Antibody Fv variants against an RND transporter from Hyphomicrobiales

The starting design is an antibody Fv modelled against a loop and the neighbouring strands of an RND transporter from Hyphomicrobiales. The target sequence may cover only one domain of the protein.

Target: MNGQLSVVRIDTGRAPSAPSQSSAQPAAANLPTVSGTVEKVDTGAGKITLDHGAIPNLNMDAMTMVFRAQDPAILKGVKAGDKVQFQADRVNGQISVISIRKAR

Starting design: VH: QVQLVQSGAEVKKPGASVKVSCKGSGYTFRNSNMHWVRQAPGQRLEWIGEINGYNDYKRYNQKFKGRVTLTVDISASTAYMELSSLRSEDTAVYYCARNGASINTPAIWGQGTLVTVSS VL: DVVMTQSPLSLPVTPGEPASISCRSSQSLDSGHGRNYFNWYLQKPGQSPQLLIYGVSNRFSGVPDRFSGSGSGTDFTLKISRVEAEDVGVYYCMQKRYLPYTFGQGTKVEIK

A model of the two together, with the target as the first chain:
Amino acid sequence: MNGQLSVVRIDTGRAPSAPSQSSAQPAAANLPTVSGTVEKVDTGAGKITLDHGAIPNLNMDAMTMVFRAQDPAILKGVKAGDKVQFQADRVNGQISVISIRKAR
Amino acid sequence: QVQLVQSGAEVKKPGASVKVSCKGSGYTFRNSNMHWVRQAPGQRLEWIGEINGYNDYKRYNQKFKGRVTLTVDISASTAYMELSSLRSEDTAVYYCARNGASINTPAIWGQGTLVTVSS
Amino acid sequence: DVVMTQSPLSLPVTPGEPASISCRSSQSLDSGHGRNYFNWYLQKPGQSPQLLIYGVSNRFSGVPDRFSGSGSGTDFTLKISRVEAEDVGVYYCMQKRYLPYTFGQGTKVEIK
Repeated sequence: MNGQLSVVRIDTGRAPSAPSQSSAQPAAANLPTVSGTVEKVDTGAGKITLDHGAIPNLNMDAMTMVFRAQDPAILKGVKAGDKVQFQADRVNGQISVISIRKAR
Repeated sequence: QVQLVQSGAEVKKPGASVKVSCKGSGYTFRNSNMHWVRQAPGQRLEWIGEINGYNDYKRYNQKFKGRVTLTVDISASTAYMELSSLRSEDTAVYYCARNGASINTPAIWGQGTLVTVSS
Repeated sequence: DVVMTQSPLSLPVTPGEPASISCRSSQSLDSGHGRNYFNWYLQKPGQSPQLLIYGVSNRFSGVPDRFSGSGSGTDFTLKISRVEAEDVGVYYCMQKRYLPYTFGQGTKVEIK
């Protein structure tokens, strides 16, 4: 990886985004791209802590929180302090990063 | 337009616990971080901690860790702060405050809850 | 903990005149990534704090353009270009870079 993360996504069908949506596995095709700053990466646990802007498809305000990586390989080369652009969705009931790349 | 409405004033004795509630109104409780901040009479604001009710994200000011518990009841659109082993120095107005939609910092504040600890 | 030190602590003002409040942090708040780690709040008499400025210089929704923030590193300034009677209260700076998040001691602005 030349410092960029590749996105691997499985398109499982689409459900409308809604407040309070739980457990549903919506289609990933039109996920919004969200900006953030990496606070911490835990590659052993497949987790990343992001200080991020609003995530409309998850009805999430701007905050700092921990995400699971759907594919831990996408975290390769990402480190604390990096500015990133990412997509997130609920996968099997867990809020997960689907794709992530360094900005600039 | 989120309003945060806090529970009423409390008078407690040293050694007791207090649980302050903070209810979002008008809309479904948003997935956001809720901060708790206190202000003793004539003193500066002091950050207690933050919590997200939709995941396991919590942060505490170490000064209060071990005495403070933050929780959220999503179905009731209500956040709670419980402070145990109260001392007279815990007399303060306690505020909840949530992030703005696009702003990762306390932006929308409750009206405050006076907790008085006296023997 | 990061200590936030405000100056002055008391600021009597004449309406229509400019006012300036300084805040100094005990550690640099620069992230190198442009993240918003420094804020200004106003607490009007008998009210909750209200956000004025976030990320050093960004006005929160509804804040009049007479309020402006600036600074970097350890030194930050809030300016009011023309003070109005409704601007009285206690102004607090806040840092959100290091846990625990900390506030300045406050600057009481009052009409003289």

Numbering runs sequentially along each chain. H: and L: mark the antibody's heavy and light chains, and target residues have no prefix. All structures and changes in binding here come from computation, with nothing measured at the bench.

The heavy chain lies along target residues M60 to M65. H:R30 and H:R98 form salt bridges with D61, while H:N31, H:N33, H:N99 and H:A101 hydrogen-bond to the target backbone. H:N104 bonds to D51 and T64, and H:N55 and H:Y57 rest against M65. On the light chain, L:H33 meets G81 and K83, and L:R35 reaches T37 and D51.

1. H:N104Y scores below the starting design, which stays the running best. The asparagine in CDR-H3 fits against A62 and M63 while its amide links D51 and T64. The mutant cannot be placed reliably, so its contacts are unknown, but a tyrosine ring is probably too large to reproduce that compact polar arrangement.

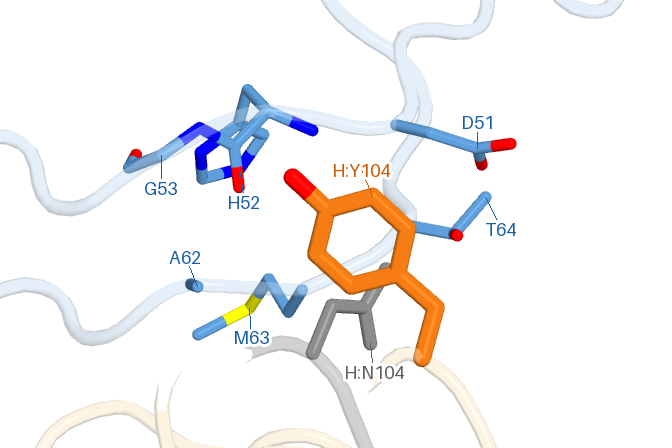
H:N104Y near target D51, A62, M63 and T64, with the old side chain gray, the new one orange and the target's residues blue. Each close-up shows one of several predicted models, with close polar atoms joined by dashes; a bond that most other predictions lack is treated as absent in the text.

2. H:Y57N+H:N104H is less likely to bind than the running best, by the model. It removes the CDR-H2 ring lying on T64 and M65 and replaces the amide between D51 and T64 with an imidazole. No dependable pose emerges. Either mutation could be responsible, although the result fits the previous sign that H:104 takes a ring poorly.

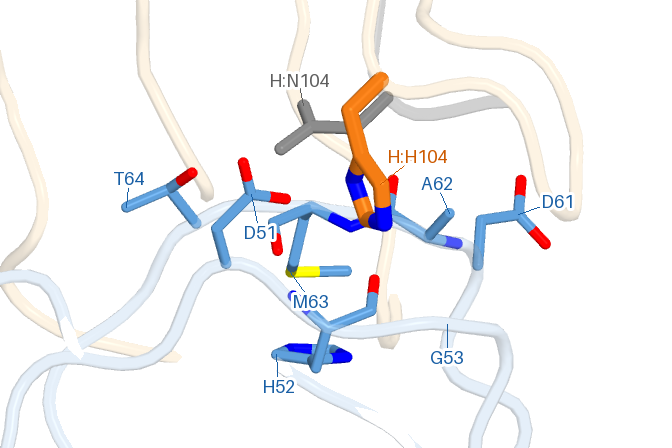
H:N104H beside target D51, A62, M63 and T64.

3. L:R35H scores about level with the running best and is not kept. The CDR-L1 arginine forms a salt bridge with D51 and a hydrogen bond with T37, whereas the shorter histidine makes no lasting contact. Elsewhere, H:Y57 gains contact with V66. The arginine's interactions look useful, yet they appear to be dispensable or easily offset.

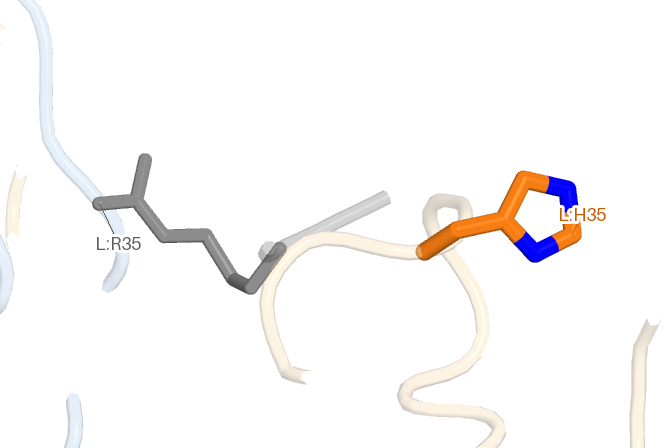
L:R35H, with no target residue near enough to draw.

4. H:N55M scores below the running best. This CDR-H2 asparagine sits against M65, and another methionine might seem a natural partner there. The model, however, finds no convincing pose for the mutant. The site may need a shorter or more polar side chain.

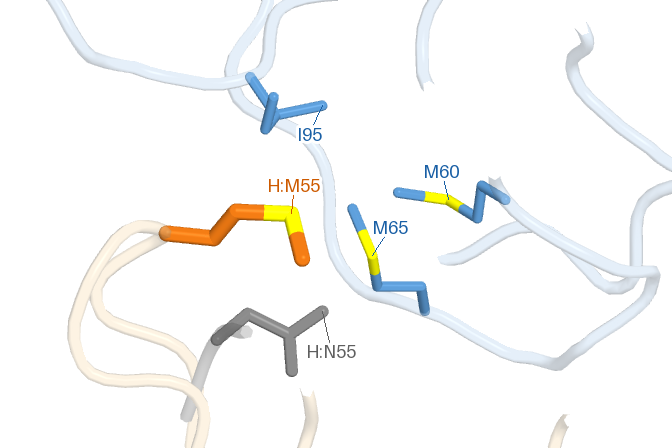
H:N55M among target M60, M65 and I95.

5. With H:I103W, the model rates binding as less likely than for the running best. The CDR-H3 isoleucine only grazes A62, and the tryptophan's placement is uncertain. Lost contacts explain little here; the bulky indole may instead disturb the loop that carries H:N104.

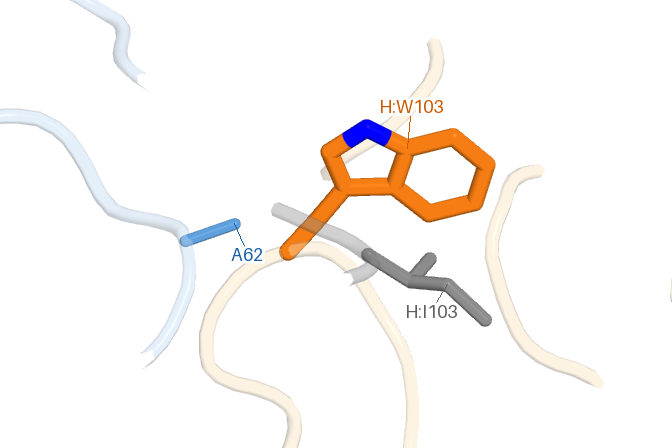
H:I103W next to target A62.

6. L:H33N leaves predicted binding essentially unchanged, so the starting design remains the running best. Asparagine keeps the histidine's contact with G81, including the hydrogen bond to its backbone, but lets go of K83. The histidine's hold on K83 therefore seems to add little.

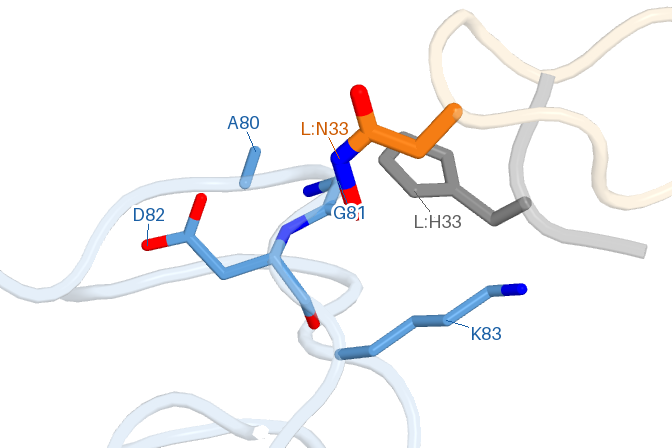
L:H33N alongside target A80, G81, D82 and K83.

7. H:R30T+L:H33D scores above the running best and takes its place. H:T30 gives up the salt bridge with D61 and merely brushes M63, while L:D33 trades the G81 contacts for a salt bridge with K83. H:S32 loses its hydrogen bond to D61, but CDR-H2 engages further: H:Y54 bonds to R90 and leans on I95, and H:N55 bonds to the V66 backbone. The gain could come from the new charge pair or from this wider adjustment, and neither mutation can be credited alone.

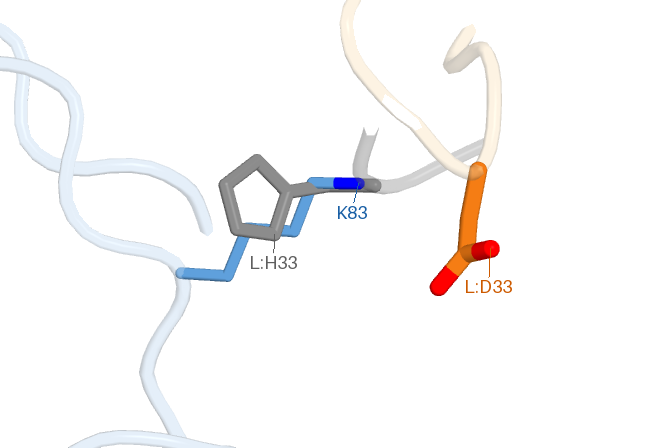
L:H33D with target K83.

8. H:N33Q is more likely to bind, by the model, and is carried forward. Like the asparagine, the CDR-H1 glutamine touches M63 and bonds to the T64 backbone, so the differences lie around it. H:N52 now meets M63, H:Y54 bonds to the L58 backbone, and H:S32 recovers its hydrogen bond to D61 while losing its packing there. A small resettling of the loops may account for the gain.

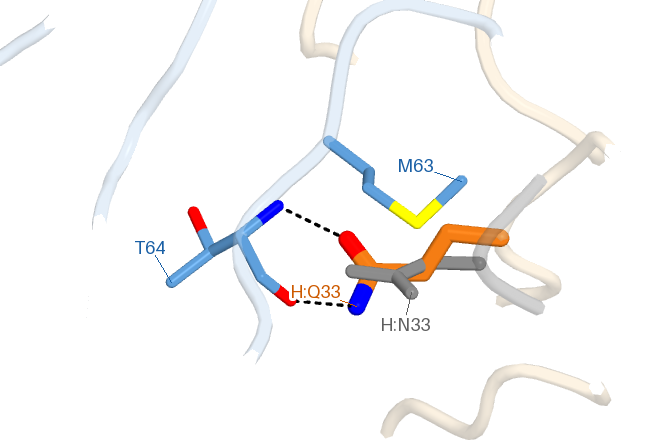
H:N33Q beside target M63 and T64.

9. H:N55E+H:P106L scores far below the running best, with no trustworthy pose. Glutamate puts a longer, charged side chain where asparagine bonds to the V66 backbone. H:P106 has no stable target contact, but replacing a proline could reshape CDR-H3. The effects cannot be separated, though H:N55M also suggests that extra length is unwelcome at H:55.

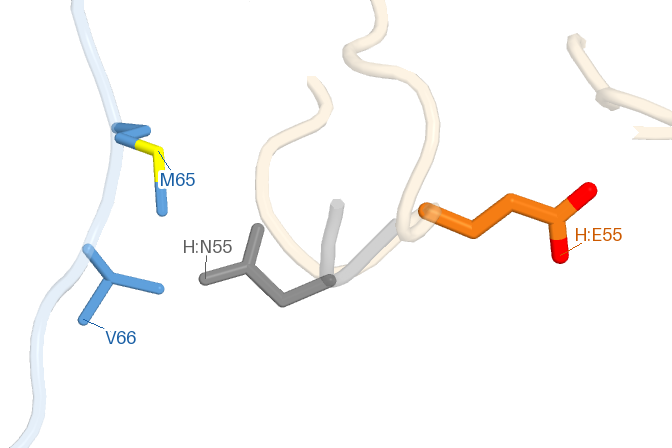
H:N55E near target M65 and V66.

10. H:T30R+H:S102T+L:D33I scores above the running best, and all three mutations are kept. The restored H:R30 does not regain its salt bridge, and H:T102 skims A62 just as the serine does. L:I33 stays against K83, presumably along its aliphatic stem, but lacks the hydrogen bond that the aspartate by now makes to T37. The H:S32 bond to D61 also disappears. These contacts do not explain the improvement.

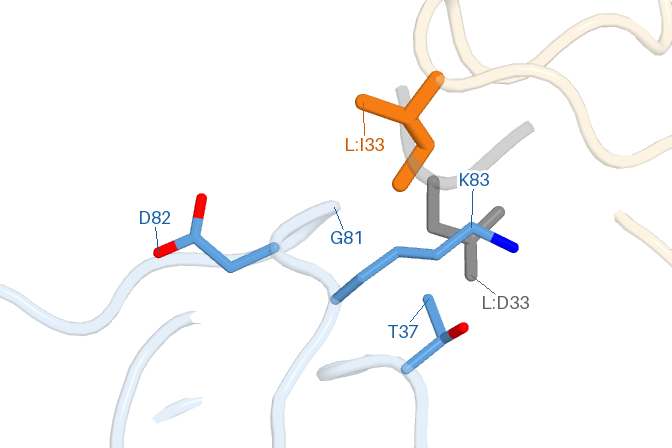
L:D33I with target T37, G81, D82 and K83.

11. H:Q33A makes binding more likely, by the model, and becomes the running best. Alanine still touches M63 but gives up the hydrogen bond to the T64 backbone. Meanwhile H:R59 comes to rest on T64 and bonds to it, and H:S32 bonds to D61 again. Since both a longer and a shorter residue have helped at H:33, size alone is a poor explanation. How the neighbours settle probably matters more.

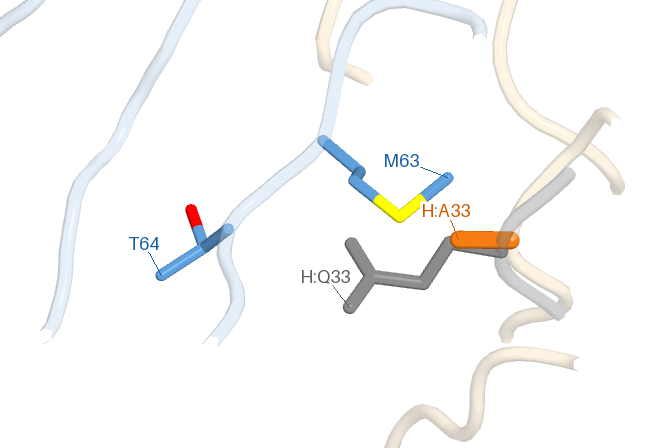
H:Q33A beside target M63 and T64.

12. H:Y54W+H:R98E+L:R35Y falls far below the running best and cannot be positioned with confidence. H:Y54 nestles among M60, M63, M65 and I95 and bonds to the N59 backbone, a fit that tryptophan may spoil. H:R98E puts a negative charge where D61 has a positive partner, and L:R35Y removes a charge paired with D51. Repulsion from D61 is a plausible cause, but it is not tested alone.

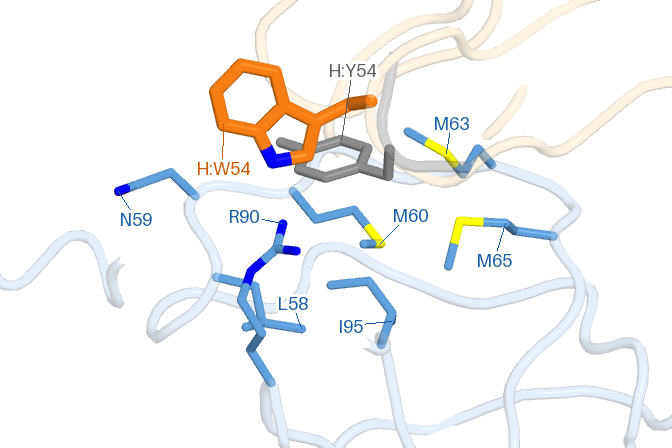
H:Y54W among target N59, M60, M63, M65 and I95.

13. L:I33D scores about the same as the running best, so isoleucine stays. It lies against K83, whereas aspartate only lightly touches T37 and K83. A tie between such different side chains suggests a tolerant position. It also hints that the gain in mutant 10 owes more to the heavy-chain mutations, although the background has since changed.

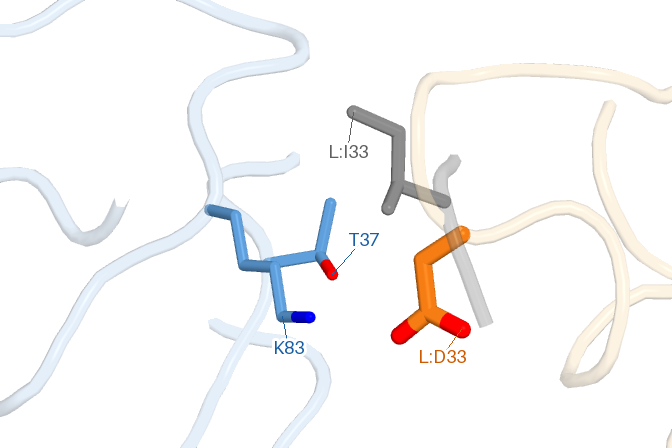
L:I33D near target T37 and K83.

14. H:R98Y+L:R35Y+L:Y101Q is far less likely to bind than the running best, by the model. H:Y98 offers D61 a hydrogen bond in place of a salt bridge, L:Y35 loses D51, and L:Q101 loses a faint contact with T64. H:Y54 gains a bond to R90 and H:Y57 meets T64, but the links from H:S32 to D61, H:A33 to M63 and H:Y54 to N59 go. Because L:R35H is tolerated, the lost charge at H:98 is the leading suspect, though the light-chain mutations may contribute.

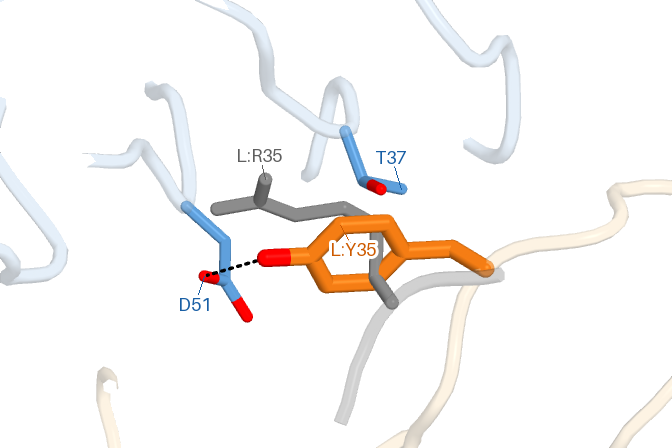
L:R35Y with target T37 and D51.

15. L:R35N roughly ties with the running best and is not adopted. Asparagine drops the salt bridge with D51 and finds no steady partner. This agrees with L:R35H, perhaps because H:N104 and L:K96 also engage D51 in the running best.

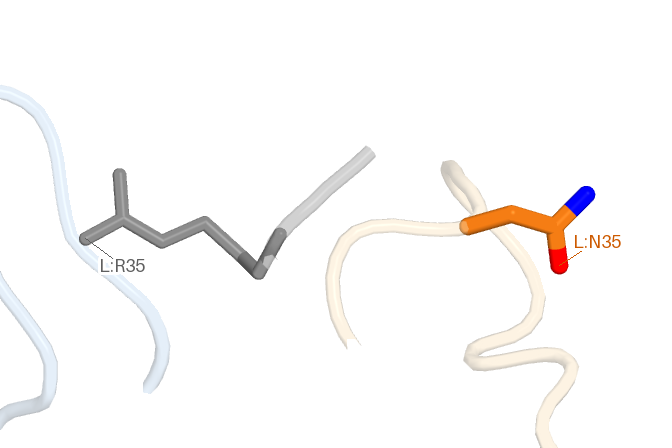
L:R35N, with no target residue within drawing range.

16. H:R59Y scores far below the running best. The CDR-H2 arginine forms a salt bridge with E39 and both touches and bonds to T64, while tyrosine just grazes T49. H:Y54 also loses its bond to N59 and H:Y57 leaves M65, with only a new contact between L:I33 and G81 in return. As a single mutation, this is good evidence that the prediction depends on the arginine, probably for its charge and reach.

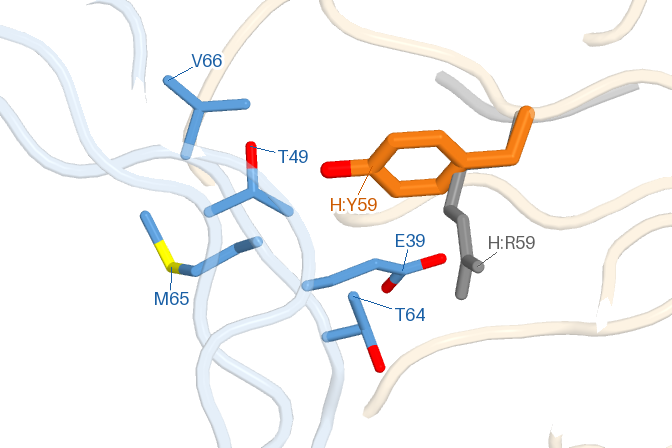
H:R59Y among target E39, T49, T64, M65 and V66.

The best design overall is mutant 11. It differs from the start by H:N33A+H:S102T+L:H33I, has a confidently predicted interface and is far more likely to bind, by the model.

Final design: VH: QVQLVQSGAEVKKPGASVKVSCKGSGYTFRNSAMHWVRQAPGQRLEWIGEINGYNDYKRYNQKFKGRVTLTVDISASTAYMELSSLRSEDTAVYYCARNGATINTPAIWGQGTLVTVSS VL: DVVMTQSPLSLPVTPGEPASISCRSSQSLDSGIGRNYFNWYLQKPGQSPQLLIYGVSNRFSGVPDRFSGSGSGTDFTLKISRVEAEDVGVYYCMQKRYLPYTFGQGTKVEIK

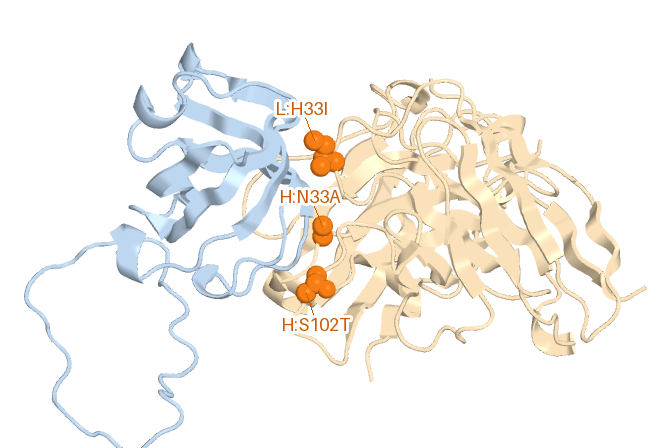
The whole final complex, with the target pale blue, the binder pale orange and the side chains that differ from the start as orange spheres.

For this target, the predictions favor a heavy chain that follows N59 to V66 closely and meets the nearby acids with arginine. The clearest case is H:R59, facing E39 and T64. H:R98 at D61 also looks important, though that evidence comes only from combined mutations. Compact amides are favored at H:N104, between D51 and T64, and at H:N55, by the V66 backbone. H:Y54 and H:Y57 cover the methionine-rich surface, alanine does best of the residues tried at H:33 against M63, and H:N31, H:N99 and H:A101 hold the target loop's backbone.

The predictions argue against rings at H:104, tryptophan at H:103, longer side chains at H:55 and giving up the arginine at H:59 or, less certainly, H:98. They leave more freedom at L:33 and L:35, where even a salt bridge can go with little computed effect.